Substitutions in a minibinder for a Corynebacterium protein

The target is an IrrE N-terminal-like domain-containing protein from Corynebacterium.

Target sequence: MSSHTGGEKGRWYSDTRTIGLRKDLHPTLRYCTLAHELGHALNNHDSRAEAWLRDRQEREADIFAANVLIDPSEYKSAELLYGPRYGAIAHEIGVTVHLIKVWAAHHTPQRIIP

Starting minibinder sequence: MSKWLRIKIADEKNFDEVAKNEPKYGDLGYNSELSDEAKEILDFVLRVFKKESKKNGKPFAAIIED

Predicted starting complex, target first:
């Protein structure tokens, strides 16, 4: 039975409260991966959680990572330059597109009701 | 040599155990024996812990194994 979350870049082992971080990652991937695993650590996620709880844990870790790495004023500045082009915003800020999308959904949720 | 850096994370419950086992790393600190990559990672972790300690009012500690 696996006792960790994550995969080839980063892992959280809740039984030993240990983060495994792959060496030699590009700095963008290094810090996005590390912040995600710190999200598991500081939220005390159990790496043996069943699938339904695991999805929530992954979202919580992603939200933590986005909040750590993305400054709201830097996001606003990048958005003014590039509009809603998440790839360009991600490149400007130096994080993954995935975390930009997580940040945007968490801070500016919109519900379109016809 | 391992492909992995390993970072053990202590919270308020485990802080004394982590500090006891690695007394030269009570809080996050630099060690001249660590690689440049490990030092950069510790520096980042320290910045995260500062934010979270302010928000939560509790200490965090880490040990890194290069």
């Amino acid at each position: 039975m696996s006792s960790h979350t994550g995969g080839e870049k980063g892992r959280w082992y809740s039984d030993t409260r240990t983060i495994g971080l792959r060496k030699d990652l590009h700095p963008t991937l290094r810090y996005c991966t590390l912040a995600h695993e710190l999200g598991h650590a500081l939220n005390n996620h159990d790496s043996r959680a069943e699938a339904w709880l695991r999805d929530r844990q992954e979202r919580e870790a992603d939200i933590f990572a986005a909040n750590v790495l993305i400054d709201p004023s830097e996001y606003k500045s990048a958005e003014l330059l590039y509009g809603p082009r998440y790839g360009a915003i991600a490149h400007e800020i130096g994080v993954t597109v995935h975390l930009i999308k997580v940040w945007a959904a968490h801070h500016t949720p919109q519900r379109i009701i016809p | 040599m391992s492909k992995w850096l390993r970072i053990k994370i202590a919270d308020e419950k485990n802080f004394d155990e982590v500090a006891k086992n690695e007394p030269k790393y009570g809080d996050l600190g630099y060690n001249s024996e660590l690689s440049d990559e490990a030092k950069e990672i510790l520096d980042f972790v320290l910045r995260v812990f500062k934010k979270e300690s302010k928000k939560n009012g509790k200490p965090f500690a880490a040990i890194i194994e290069d």

Every structure and binding outcome here is predicted by computation, and none has been measured.

Round 1. What do the binder substitutions M1Q, at the N-terminus, and F49L, in the second helix, do to the starting design?

Prediction: Computed binding goes up, and this variant becomes the running best. F49 only grazes target L38 and L42, whereas L49 settles against L42, and binder I9 and V45 gain contact with target L38. The smaller side chain may let these hydrophobic surfaces fit together better. Q1 loses methionine's faint contact with target K23, and the effects of the two substitutions cannot be separated.

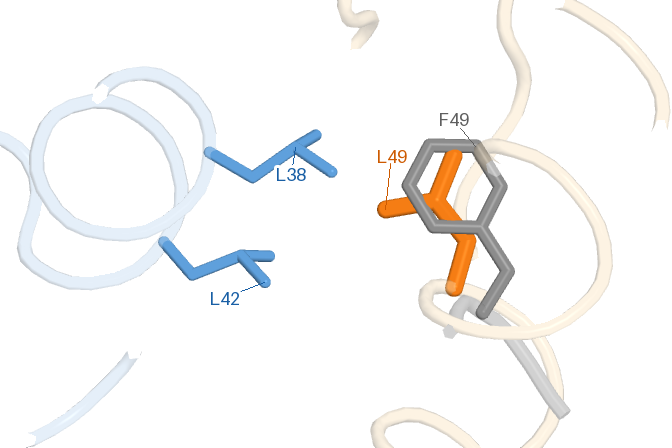
Binder F49L beside target L38 and L42, with the old side chain in gray, the new one in orange and target residues in blue. Dashes in these pictures mark polar contacts in a single prediction; the text follows the consensus of the predictions, so the two can differ.

Round 2. How does the running best respond to W4Y and I7T in its first strand, plus E40Y in its second helix?

Prediction: Predicted binding is far weaker, and the binder docks differently. I7 pairs its backbone with target I19 and packs against it, while T7 holds no stable contact. Position 4 leaves its site around target R11 and R22 for target D71, and position 40 trades a salt bridge with target R30 for contact with Y31. Disrupted strand pairing is a plausible cause.

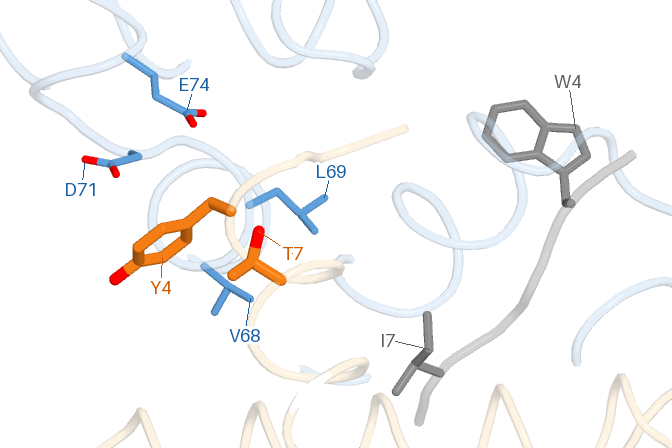
Binder W4Y and I7T, with the designs overlaid, near target V68, L69, D71 and E74.

Round 3. What follows from E37K, V48K and E52D, all in the binder's second helix?

Prediction: The variant is much less likely to bind, by the model. All three positions disengage, including the salt bridge from E37 to target R30. V48 normally lies against target L38, F64 and V68, a hydrophobic patch that probably accommodates a charged lysine poorly.

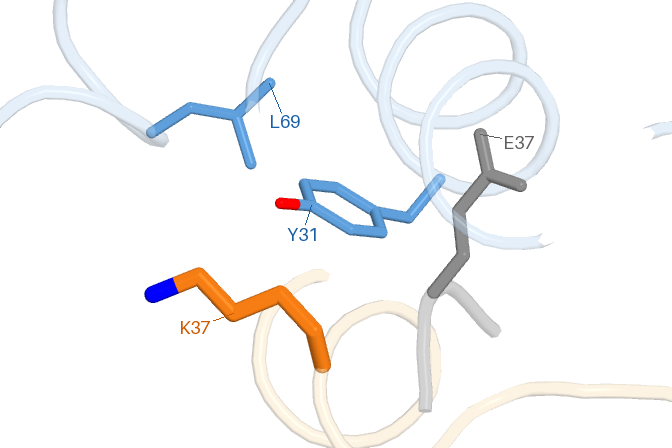
Binder E37K in an overlay of the designs, with target Y31 and L69.

Round 4. What happens with I9L in the binder's first strand and L49F in its second helix?

Prediction: Computed binding goes down. L9 keeps the backbone pairing with target R17 but lies against W12 in place of I19, L38 and A41, suggesting that side-chain shape matters here. F49 contacts target L38 and L42, yet it undoes part of round 1 and may share responsibility.

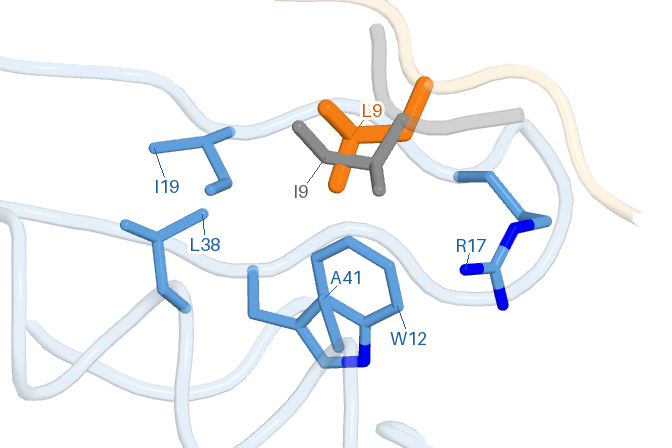
Binder I9L among target W12, R17, I19, L38 and A41.

Round 5. How do L49A in the second helix and F60S in a later loop affect the binder?

Prediction: Predicted binding is about the same, so the running best stays. L49 and F60 both rest on target L42, and their small replacements lose that contact. This packing appears dispensable, which cautions against explaining round 1 by the L42 contact alone.

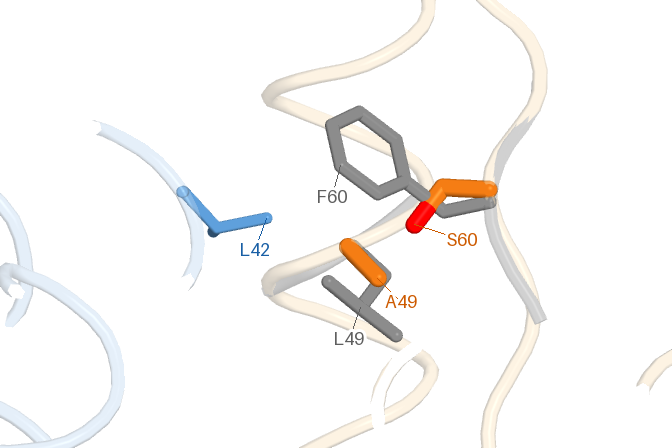
Binder F60S and L49A around target L42.

Round 6. What is the effect of K3R, just before the binder's first strand, with F44N in its second helix?

Prediction: Computed binding hardly moves, and neither substitution is kept. R3, like lysine, bonds through its backbone to target K23 and sits near the positive R22. F44 spreads across target Y31, L34, L38, V68 and L69, while N44 reaches only Y31, which binder E40 now also touches. The contacts do not explain why losing so much packing costs so little.

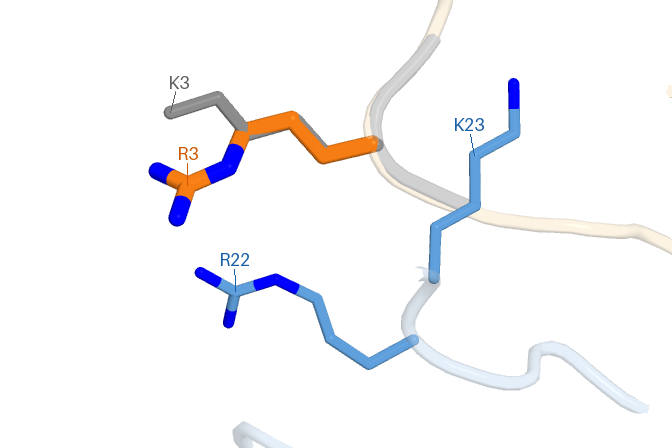
Binder K3R next to target R22 and K23.

Round 7. What if the binder takes R6H in its first strand and E37K in its second helix?

Prediction: By the model, it is about as likely to bind, and the running best stands. H6 lies against target T18 as arginine does. K37 puts a positive charge beside target R30, and the salt bridges from binder positions 37 and 40 disappear, though K37 hydrogen-bonds to the backbone of target K23. This tolerance suggests that E37K alone does not account for round 3.

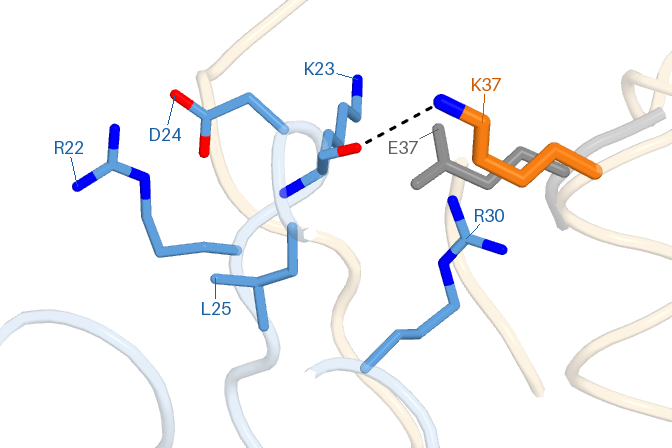
Binder E37K with target R22, K23, D24, L25 and R30.

Round 8. How does the binder fare with V48I and E52D in its second helix?

Prediction: Predicted binding is essentially unchanged, and the pair is not carried forward. I48 covers target L38, F64 and V68 just as valine does. The shorter D52 keeps target L42 but loses F64. With E37K and E52D each tolerated in another setting, V48K becomes the main suspect in round 3.

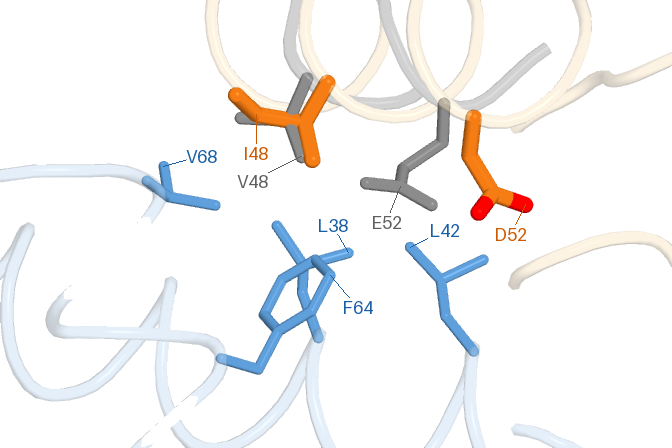
Binder V48I and E52D facing target L38, L42, F64 and V68.

Round 9. What comes of I7A and A10L in the binder's first strand, together with V48K in its second helix?

Prediction: The combination is predicted to weaken binding greatly. The model finds no reliable placement for the binder, so new contacts cannot be read. A10 scarcely meets target R17 to begin with. Likelier causes are the shortened side chain facing target I19 and the charge facing target L38, F64 and V68.

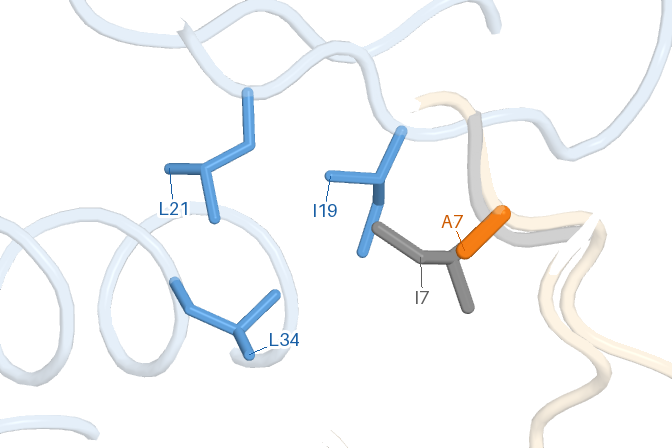
Binder I7A with target I19, L21 and L34.

Round 10. Where do W4R in the first strand and I41V in the second helix leave the binder?

Prediction: Computed binding goes down sharply. W4 nestles among target E8, K9, R11, G20, L21 and R22, whereas R4 merely brushes target R17. The binder shifts, its R6 now pairing with the backbone of target R17 and I19. Arginine may be unwelcome at a site already rich in positive charge. V41 retains target L21 and R30 and adds L34, so it seems the less likely cause.

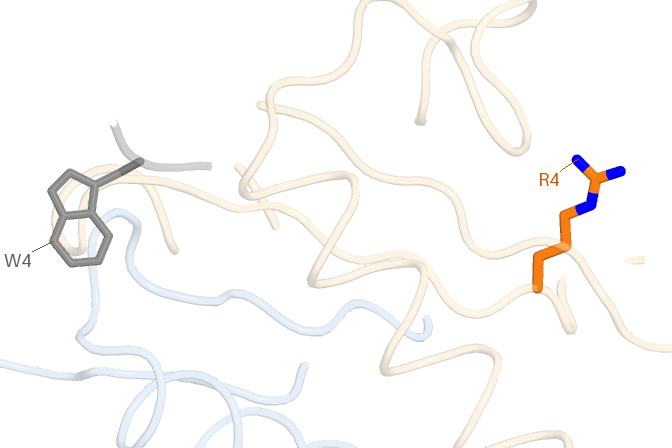
Binder W4R, with the designs overlaid and no target residues drawn.

Round 11. What do D11E, in the loop after the binder's first strand, and F44L, in its second helix, do together?

Prediction: Predicted binding is weaker. E11 loses the salt bridge that aspartate makes with target R17. L44 keeps target Y31 and L34 but gives up L38, V68 and L69. Since F44N loses more packing without a clear penalty in round 6, D11E may matter more, though it is not tested alone.

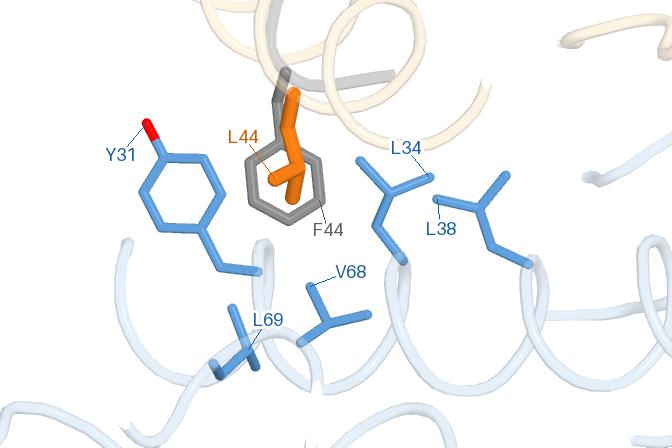
Binder F44L beside target Y31, L34, L38, V68 and L69.

Round 12. How does the binder respond to S2E near its N-terminus, K8Y in its first strand and E52W in its second helix?

Prediction: Computed binding stays roughly level, leaving the running best in place. E2 preserves the backbone hydrogen bond to target K23, and W52 keeps target L42 but not F64. Y8 leans on target R17, which lysine only skims, while binder D11 loses its salt bridge to that arginine. Gains and losses may cancel.

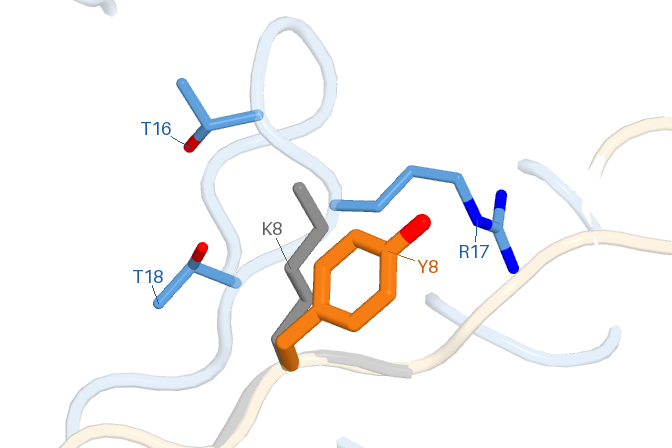
Binder K8Y alongside target T16, R17 and T18.

Round 13. What results from K8D and I9V, neighbors in the binder's first strand?

Prediction: The model makes this variant far less likely to bind. Position 8 remains marginal to the interface. V9 keeps its backbone pairing with target R17 but, like leucine in round 4, meets W12 and loses I19, L38 and A41. Isoleucine seems to fit that hollow particularly well, although the charge reversal at position 8 could contribute.

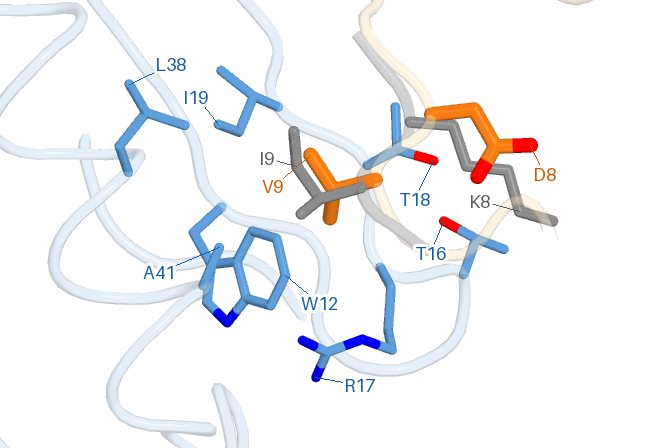
Binder I9V and K8D with target W12, T16, R17, T18, I19, L38 and A41.

Round 14. What happens when the binder combines S2E near its N-terminus, R6M in its first strand and I41F in its second helix?

Prediction: These substitutions are predicted to weaken binding. M6 extends from target T18 to Y13 and G20, and F41 adds target Y31 and L34 to L21 and R30. However, position 2 loses its bond to target K23, and binder I7 no longer packs against target I19. The bulky ring may make its extra contacts at the strand's expense.

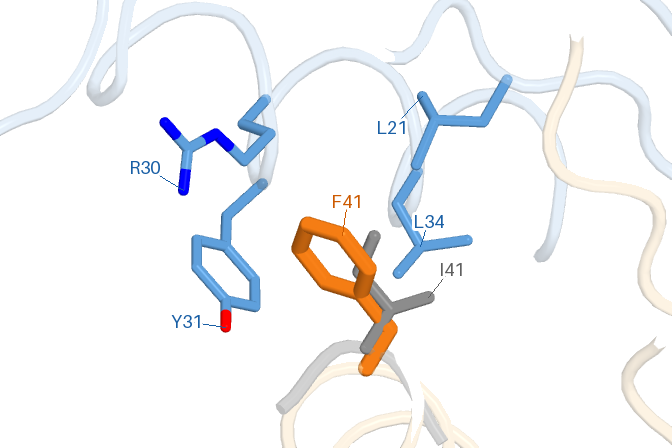
Binder I41F among target L21, R30, Y31 and L34.

Round 15. What is the outcome of D11W, after the binder's first strand, with E37H and V45M in its second helix?

Prediction: Predicted binding is much weaker, and the complex is too uncertain to interpret. The substitutions remove the acidic partners of target R17 and R30 and lengthen a side chain that sits against target L34 and L38. Crowding is possible, but no single cause can be assigned.

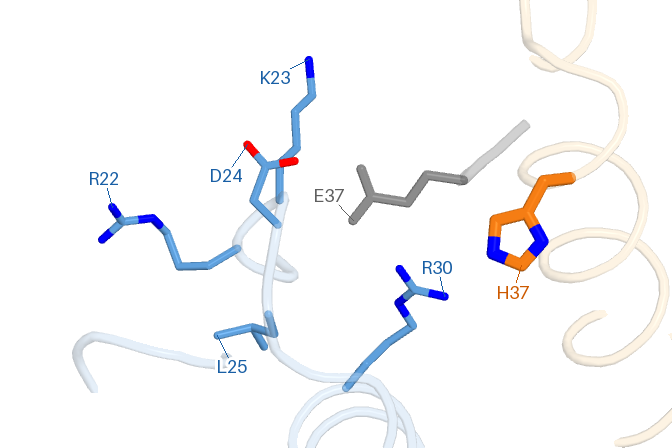
Binder E37H, overlaid on the earlier pose, with target R22, K23, D24, L25 and R30.

Round 16. How do W4Y, L5I and A10L, all in the binder's first strand, affect the design?

Prediction: Predicted binding is stronger, and all three join the running best. Y4 keeps most of tryptophan's packing and adds hydrogen bonds to target R11 and the backbone of target E8, so a ring bearing a hydroxyl seems to suit this partly polar site. I5, like leucine, pairs with target L21 and touches K23. L10 has no lasting contact, and binder D11 loses its salt bridge with target R17. The tyrosine's bonds are a plausible but unisolated source of the gain, and W4Y alone now looks unlikely to explain round 2.

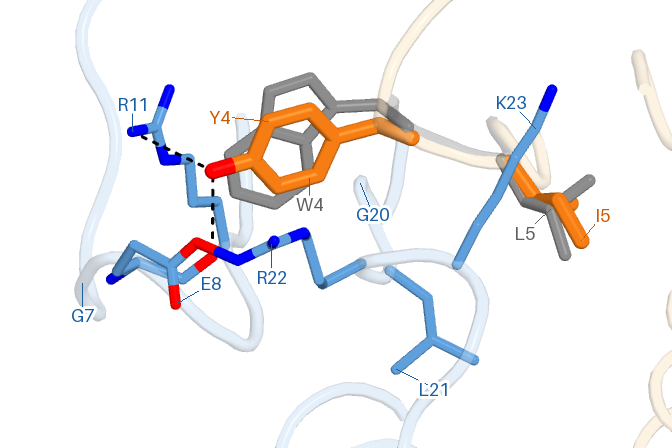
Binder W4Y and L5I with target G7, E8, R11, G20, L21, R22 and K23.

Round 17. What follows when the running best takes I5V and I7Q in its first strand and N14D in its first helix?

Prediction: Computed binding goes down steeply, and the binder shifts. Positions 5 and 7 lose their backbone pairing with target L21 and I19, and position 14 loses a slight contact with target R17. As with threonine and alanine at position 7, removing isoleucine's hydrophobic bulk may unseat the strand.

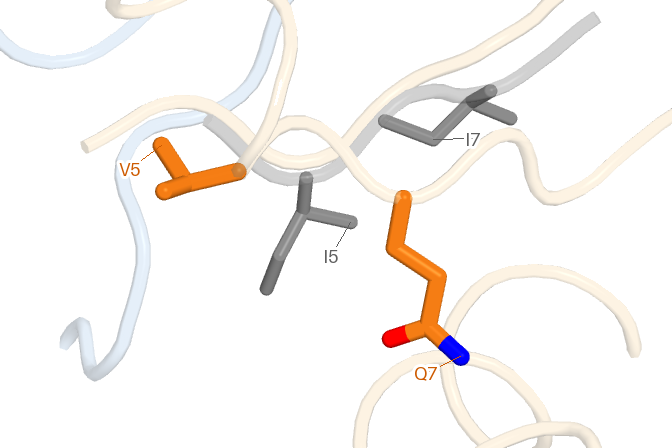
Binder I7Q and I5V in an overlay of the designs, with no target residues drawn.

Round 18. What do K3Q and Y4G, where the binder's first strand begins, do alongside the loop substitution F60L?

Prediction: By the model, the variant is less likely to bind. Glycine has no side chain to fill the tyrosine's site, and the strand slides: Q3 and G4 bond to target R17, while binder I5 moves from target L21 and K23 to I19 and A41. L60 still touches target L42. Together with round 10, this suggests that an aromatic residue at position 4 helps hold the strand in register.

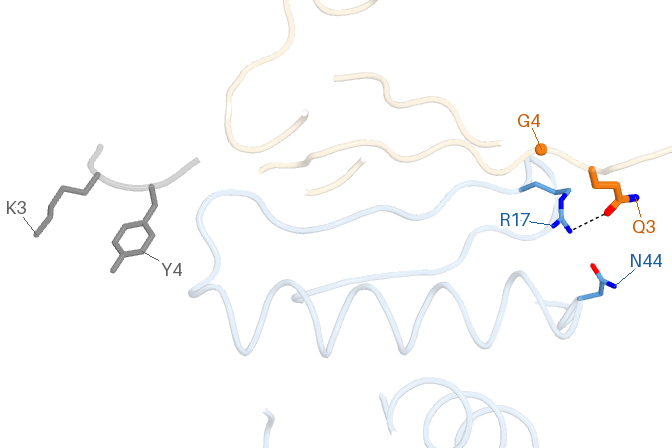
Binder Y4G and K3Q, with the designs overlaid, near target R17 and N44.

The best design overall comes from round 16 and carries M1Q, W4Y, L5I, A10L and F49L. Its predicted binding is stronger than that of the starting design, and its interface is modelled with confidence.

Final sequence: QSKYIRIKILDEKNFDEVAKNEPKYGDLGYNSELSDEAKEILDFVLRVLKKESKKNGKPFAAIIED

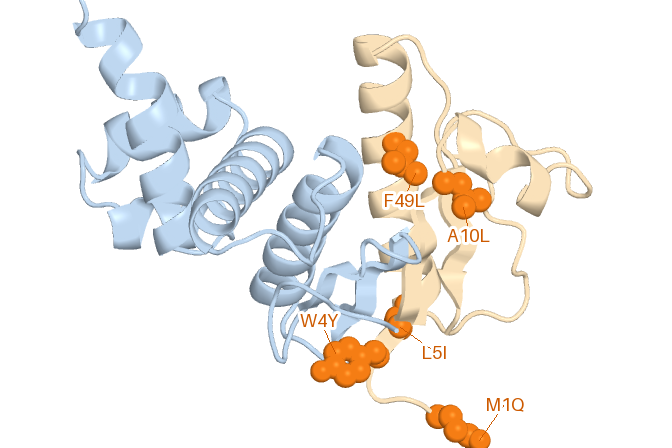
The whole final complex, with the target in pale blue, the binder in pale orange and side chains that differ from the start as orange spheres.

The predictions favor a binder whose first strand pairs with the target backbone at R17, I19 and L21. On that strand they favor an aromatic residue at position 4, with tyrosine able to hydrogen-bond to target E8 and R11, isoleucine or leucine at position 5, and isoleucine at positions 7 and 9. Every variant replacing I7 or I9 has weaker predicted binding, although each also carries other substitutions.

On the binder's second helix, the predictions favor moderately sized hydrophobic side chains: isoleucine at 41 against target L21, valine at 45 against target L34 and L38, and valine or isoleucine at 48 against target L38, F64 and V68. Leucine at 49 belongs to the best design, though alanine is tolerated. Binder positions 37, 44, 52 and 60 each accept a very different residue in at least one variant, and the salt bridges to target R17 and R30 appear optional.

The predictions argue against arginine or glycine at binder position 4, small or polar residues at 7, even close relatives of isoleucine at 9, and lysine at 48. More tentatively, they disfavor extra bulk at 41 and 45.